The target is a TfoX/Sxy family protein from Actinomycetota.

Target sequence: MTAQTPQEALARRIRRVLAGRQTREVSMFGGLSFMVDESLAVAARRDGSLLVRVDPAERDEVMQRPGAGPALMKSGRAMGDGWLAVAPDAVVDDDAVGFWVDVGLAARPQ

Starting minibinder: SVERARRAYRQLLDLIERFIEDMPEGDKAAALERARELAEELEDEGLRQLFLDIAAEVVELPSRDRRRIARQMIDGAFADLPQ

Co-folded model of the target and the binder:
Amino acid sequence: MTAQTPQEALARRIRRVLAGRQTREVSMFGGLSFMVDESLAVAARRDGSLLVRVDPAERDEVMQRPGAGPALMKSGRAMGDGWLAVAPDAVVDDDAVGFWVDVGLAARPQ
Amino acid sequence: SVERARRAYRQLLDLIERFIEDMPEGDKAAALERARELAEELEDEGLRQLFLDIAAEVVELPSRDRRRIARQMIDGAFADLPQ
């Protein structure tokens, strides 16, 4: 393990979880967003938190998990019920990241 | 008030499209000034601030990503609106 930022560590975990999919990485939301089929699924923020796109029907259930909370714009304004954020200490392993990436992937239009 | 939310959604989609088409390339300050002018068409302060937050992200994006990301931000903000 080399010294790296929390964002870089999270991004590496996201890349592992998304291995084998066609993805694109775009700088936005104060971090690095992962596009899957040209739809944003998750983003690794600079502070090591994970921004997650969420189906509002699943939001209340998944918000019960440790570290989940409302997603905020840089301005501090809520991003709305289609988004959530997961605290850095709740996304430190591949299993946790895998769960949240699956949440973000399921939120995309079918 | 589902109808009010649907009007707000349509207004934001229209306004974002006009912003992306009209924004000056290569001058973020001028683009954000244009966004502030467009935001005045929205009477609701919350909608104005949402539009401005989206515009602030859009000006940082490559042109190919602007419409898609702006649409996803609006869709997420209105995620509980019935279609």

Every structure and binding outcome described here is a computational prediction, not a measurement.

## Round 1: E57M and D80A

What happens when the binder gives up two acids through E57M and D80A? Glu57 lies against the target's Phe29 and hydrogen-bonds to its backbone, while Asp80 sits near a like charge, the target's Asp81.

The pair ranks lower than the starting design, which remains the current lead. Met57 rests on the target's Met73 instead of Phe29, and Ala80 only grazes Asp81. Losing the Phe29 contacts may outweigh any relief from repulsion, though the two effects cannot be separated here.

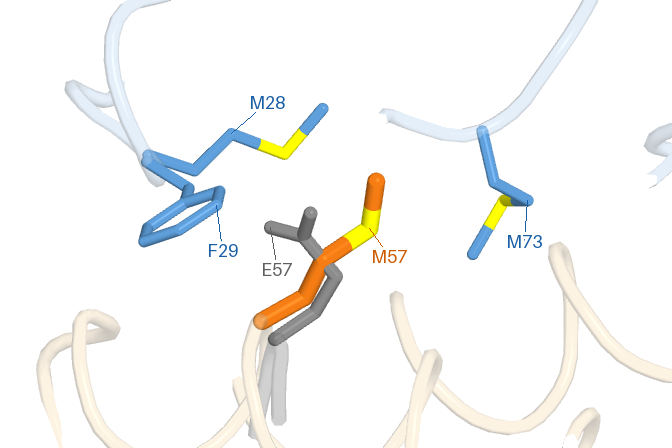
E57M is shown near the target's Met28, Phe29 and Met73, with the old side chain gray, the new one orange and target residues blue. In every panel, a dashed line is a polar contact in that particular model; some don't hold up in repeat predictions, and the text doesn't count them.

## Round 2: R68A and G76S

How does the binder's fourth helix respond to R68A and G76S? Arg68 leans on the target's Glu38 and hydrogen-bonds to its backbone; Gly76 makes a backbone-to-backbone hydrogen bond with the target's Gly82.

This variant comes out behind in the prediction, and it docks differently. Ala68 now meets the target's Trp83, and Ser76 its Phe29 and Arg46. Alanine cannot supply arginine's side-chain hydrogen bond, and serine needs more room than glycine, so either edit could explain the move.

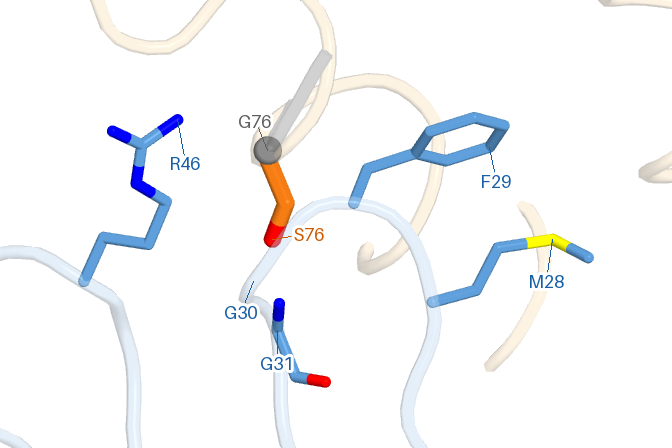
G76S is shown in superimposed models beside the target's Phe29, Gly30 and Arg46.

## Round 3: D53Q and E57D

What do D53Q and E57D do in the binder's third helix? Asp53 touches the target's Met73, hydrogen-bonds to Ser75 and forms a salt bridge with Arg77. Glu57 reaches the target's Phe29.

Together they are predicted to impair binding severely, and no reliable placement of the binder emerges. Glutamine lacks the charge for a salt bridge and aspartate has less reach than glutamate, so both anchors may be weakened at once.

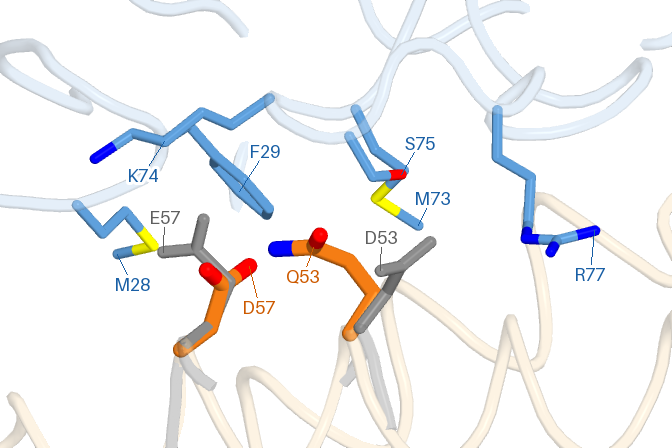
D53Q and E57D are overlaid near the target's Phe29, Met73, Ser75 and Arg77.

## Round 4: E57G and A77G

What if E57G and A77G remove two binder side chains altogether? Glu57 holds the target's Phe29, whereas Ala77, in the fourth helix, only brushes the target's Met79, Gly80 and Trp83.

The design ranks far lower, and its position on the target becomes uncertain. Glu57 had more contact to lose, but glycine also tends to destabilize helices, so either edit may contribute.

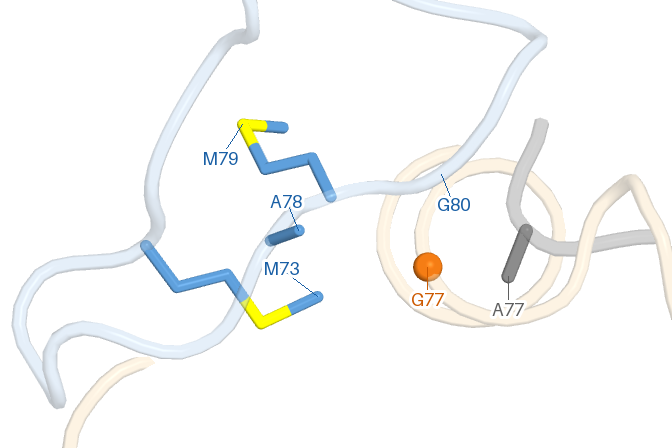
A77G is shown beside the target's Met73, Ala78, Met79 and Gly80.

## Round 5: D53E and A77Q

How do the longer side chains of D53E and A77Q fare? The binder's Asp53 engages the target's Met73, Ser75 and Arg77, while Ala77 makes only faint contact.

The prediction is essentially unchanged, and the current lead stays. Glu53 keeps the bonds to Ser75 and Arg77, and Gln77 hydrogen-bonds to the backbone of the target's Ala78 and Met79. The binder's Gly76 loses its backbone bond, however, so gains and losses may cancel.

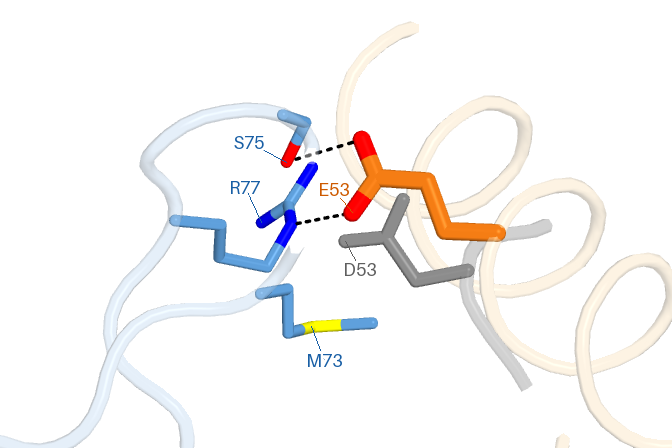
D53E is shown with the target's Met73, Ser75 and Arg77.

## Round 6: I69M

What does I69M do to a hydrophobic contact? Ile69, in the binder's fourth helix, nestles against the target's Met28 and Met35.

The edit is predicted to impair binding. Met69 keeps both partners and adds the target's Leu40, so the contacts do not explain the result. One possibility is that the stiffer, branched isoleucine costs less to hold in place.

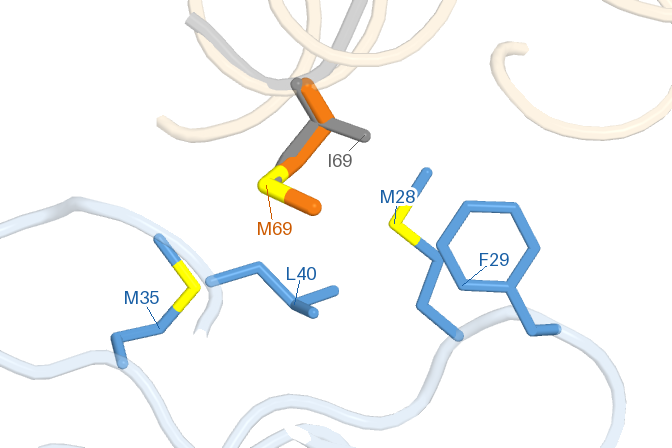
I69M is shown among the target's Met28, Phe29, Met35 and Leu40.

## Round 7: D53E and D65W

What comes of pairing D53E with D65W? The binder's Asp53 forms a salt bridge with the target's Arg77. Asp65, in the fourth helix, forms another with the target's Arg24, though it also lies near the acidic Glu38.

This combination falls far behind in the prediction, with no dependable docking arrangement. Since D53E was tolerated in round 5, albeit with another partner, suspicion falls on the tryptophan, which replaces a charge pair with bulk.

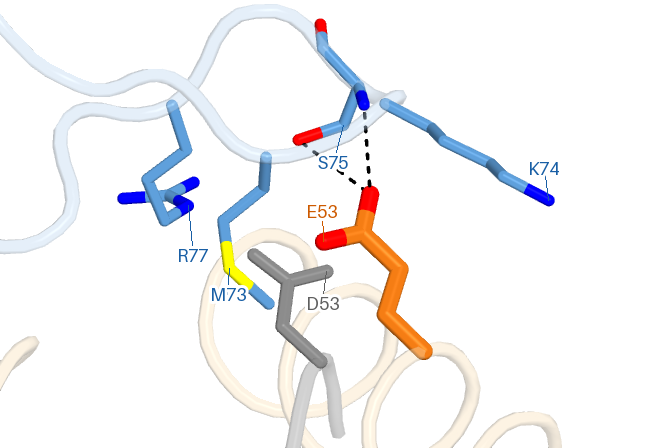
D53E is shown near the target's Met73, Lys74, Ser75 and Arg77.

## Round 8: L61I and Q72M

What follows from L61I and Q72M? Leu61, in the loop between the binder's third and fourth helices, touches the target's Met28. Gln72 lies against the target's Arg53 and hydrogen-bonds to the backbone of Leu40.

The variant ranks higher and becomes the current lead, carrying both edits forward. Ile61 stays on Met28, while Met72 gives up the hydrogen bond and rests on Arg53 and the target's Trp83. The binder's Ala56 and Glu57 now hydrogen-bond to the target's Lys74, with Glu57 releasing the backbone of Phe29. Methionine against an aromatic ring is a plausible gain, but neither edit is tested alone.

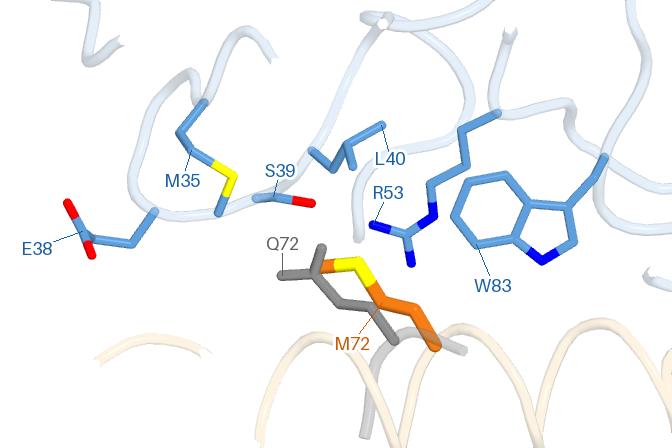
Q72M is shown with the target's Leu40, Arg53 and Trp83.

## Round 9: E57M

What does E57M do by itself? In the current lead, Glu57 lies against the target's Phe29 and Met73 and hydrogen-bonds to the backbone of Lys74.

Predicted binding is badly impaired, and the binder finds no well-defined position. Methionine has a similar length but cannot accept hydrogen bonds as a carboxylate does. Taken with the earlier aspartate and glycine variants, this suggests that the site needs both reach and a polar tip.

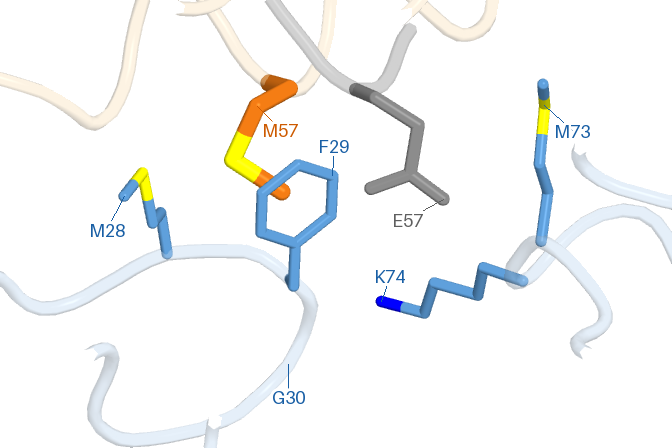
E57M is shown near the target's Phe29, Met73 and Lys74.

## Round 10: G46P and D80K

How do G46P and D80K affect the edges of the interface? Gly46, in the binder's third helix, scarcely reaches the target's Arg77, and Asp80, in the loop after the fourth, faces the target's Asp81.

The pair comes out ahead in the prediction, and both edits enter the current lead. Pro46 remains peripheral, while Lys80 settles against Asp81. Removing the repulsion may help, although D80A did not rescue round 1, and proline could also contribute by stiffening the binder.

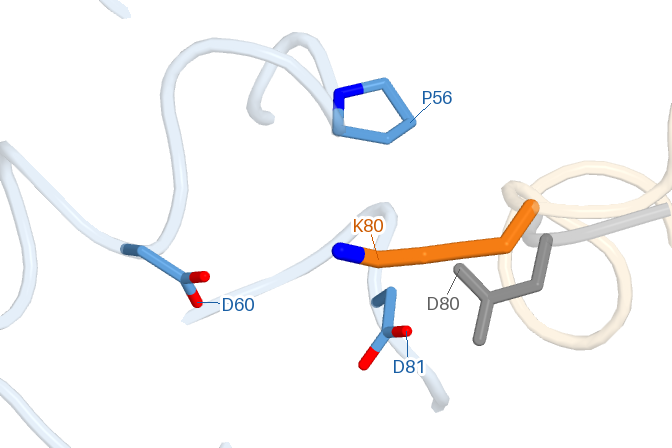
D80K is shown with the target's Pro56, Asp60 and Asp81.

## Round 11: A77F

What happens when A77F puts a ring on the binder's fourth helix? Ala77 makes only glancing contact with the target's Met79 and Gly80.

The edit is predicted to improve binding and joins the current lead. Phe77 spreads across the target's Met73 and the loop from Arg77 to Gly80. It probably covers surface that alanine left unused, enough to offset small losses such as the contact between the binder's Ile69 and the target's Met35.

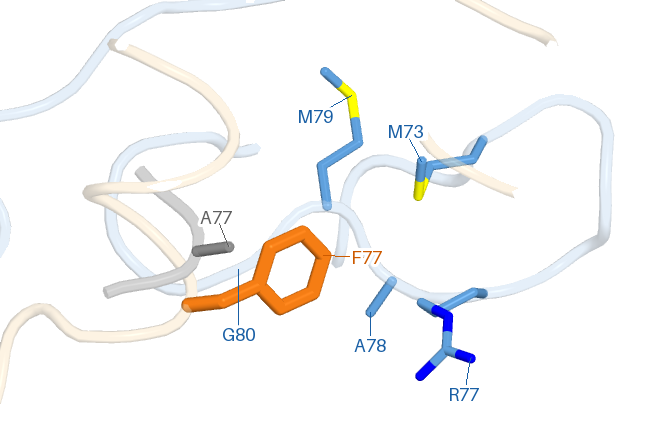
A77F is shown beside the target's Met73, Arg77, Ala78, Met79 and Gly80.

## Round 12: F77Q

What changes if F77Q makes that position polar? The binder's Phe77 covers the target's Met73 and the stretch from Arg77 to Gly80.

The two designs rank about level, so the current lead keeps phenylalanine. Gln77 hydrogen-bonds to the backbone of the target's Ala78 and Met79, as in round 5. The loop apparently accepts either packing or hydrogen bonding, though glutamine gave no net gain in that earlier pairing.

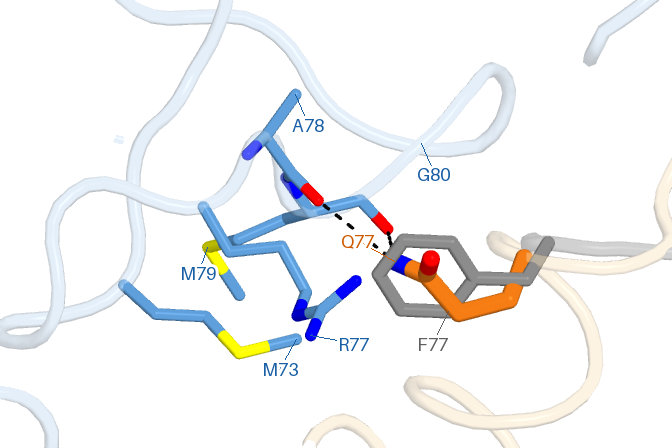
F77Q is shown with the target's Met73, Arg77, Ala78, Met79 and Gly80.

## Round 13: R68M

What is the effect of R68M, which keeps a long side chain but drops its charge? The binder's Arg68 rests on the target's Glu38 and hydrogen-bonds to its backbone.

The variant ranks much lower and binds in a different predicted orientation. Met68 lands among the target's Leu40, Leu51, Met79 and Trp83. Alanine here also came with a shift, suggesting that the polar link to Glu38 helps position the helix.

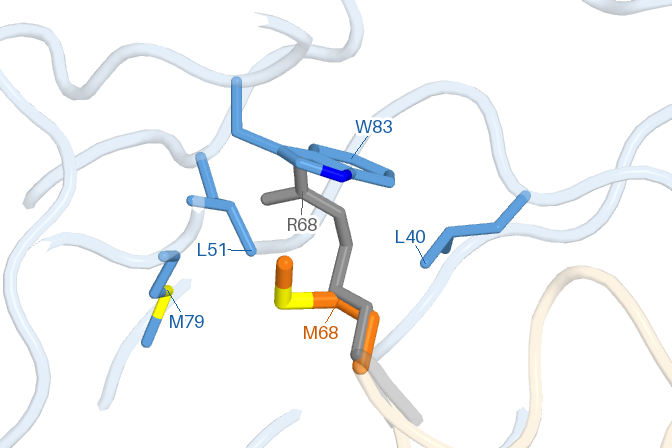
R68M is shown in superimposed models with the target's Leu40, Leu51, Met79 and Trp83.

## Round 14: R68K

And what of R68K, which swaps one basic residue for another? The binder's Arg68 again starts out gripping the target's Glu38.

Predicted binding holds steady, and arginine stays in the current lead. Lys68 preserves the backbone hydrogen bond and adds a salt bridge with Glu38, but it approaches the target's positive Arg24. A long, basic hydrogen-bond donor seems to be what matters.

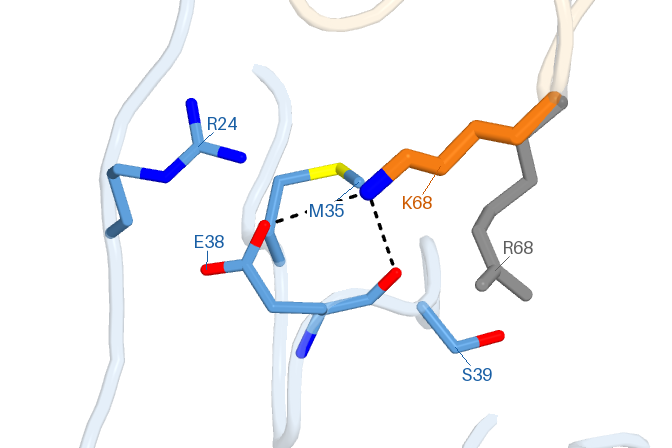
R68K is shown among the target's Arg24, Met35, Glu38 and Ser39.

## Round 15: D65E and M72F

How does the fourth helix take the larger residues of D65E and M72F? The binder's Asp65 forms a salt bridge with the target's Arg24 and touches Met28; Met72 sits on the target's Arg53 and Trp83.

The result ranks lower, and neither edit is kept. Glu65 retains the salt bridge but trades Met28 for Val26, while Phe72 adds the target's Ser39 and Leu40. Farther away, the binder's Ala56 loses its bond to the target's Lys74. The added bulk may nudge the binder out of register, though which edit is responsible is unclear.

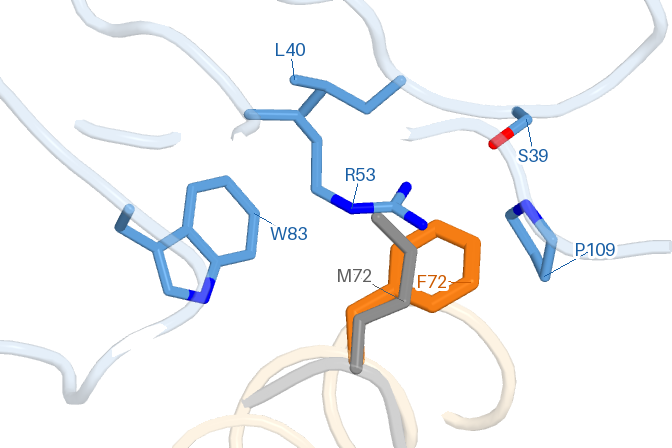
M72F is shown with the target's Ser39, Leu40, Arg53 and Trp83.

## Round 16: I61M

Does I61M make a difference in the binder's connecting loop? Ile61 lies against the target's Met28.

The prediction shows no clear change, and isoleucine is retained. Met61 reaches the target's Phe29 as well as Met28, while the binder's Met72 loses touch with the target's Trp83. This position seems to tolerate more than one hydrophobic shape.

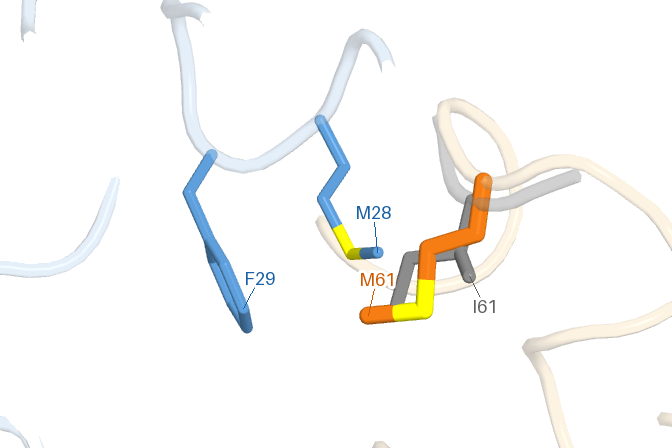
I61M is shown beside the target's Met28 and Phe29.

## What the target wants

The best design overall is the lead from round 11, which carries G46P, L61I, Q72M, A77F and D80K. It ranks far above the start, with a confidently predicted interface.

Its sequence: SVERARRAYRQLLDLIERFIEDMPEGDKAAALERARELAEELEDEPLRQLFLDIAAEVVEIPSRDRRRIARMMIDGFFAKLPQ

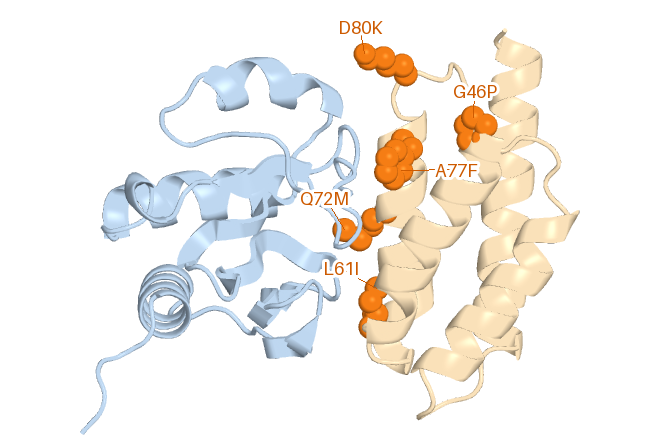
The whole final complex is shown with the target pale blue, the binder pale orange and side chains that differ from the start as orange spheres.

The predictions favor polar anchors on the binder's third and fourth helices. The clearest are glutamate at 57, reaching the target's Phe29, Met73 and Lys74 backbone, and arginine or lysine at 68, holding the target's Glu38. An acid at 53 for the target's Ser75 and Arg77, and aspartate at 65 for its Arg24, also appear useful, though that evidence comes from paired edits.

Alongside these anchors, the predictions favor moderate-sized hydrophobic residues: isoleucine or methionine at 61 and isoleucine at 69 against the target's Met28, and methionine at 72 against its Arg53 and Trp83. Position 77 does well with phenylalanine or glutamine on the target's loop around Met79. Lysine at 80, opposite the target's Asp81, and proline at 46 are supported only as a pair.

The predictions argue against hydrophobic replacements at 57 or 68 and against methionine at 69. Less certainly, they disfavor shortening 57, neutralizing 53, replacing Gly76, or adding bulk at 65 and 72. Extra contacts alone do not ensure stronger predicted binding on this target.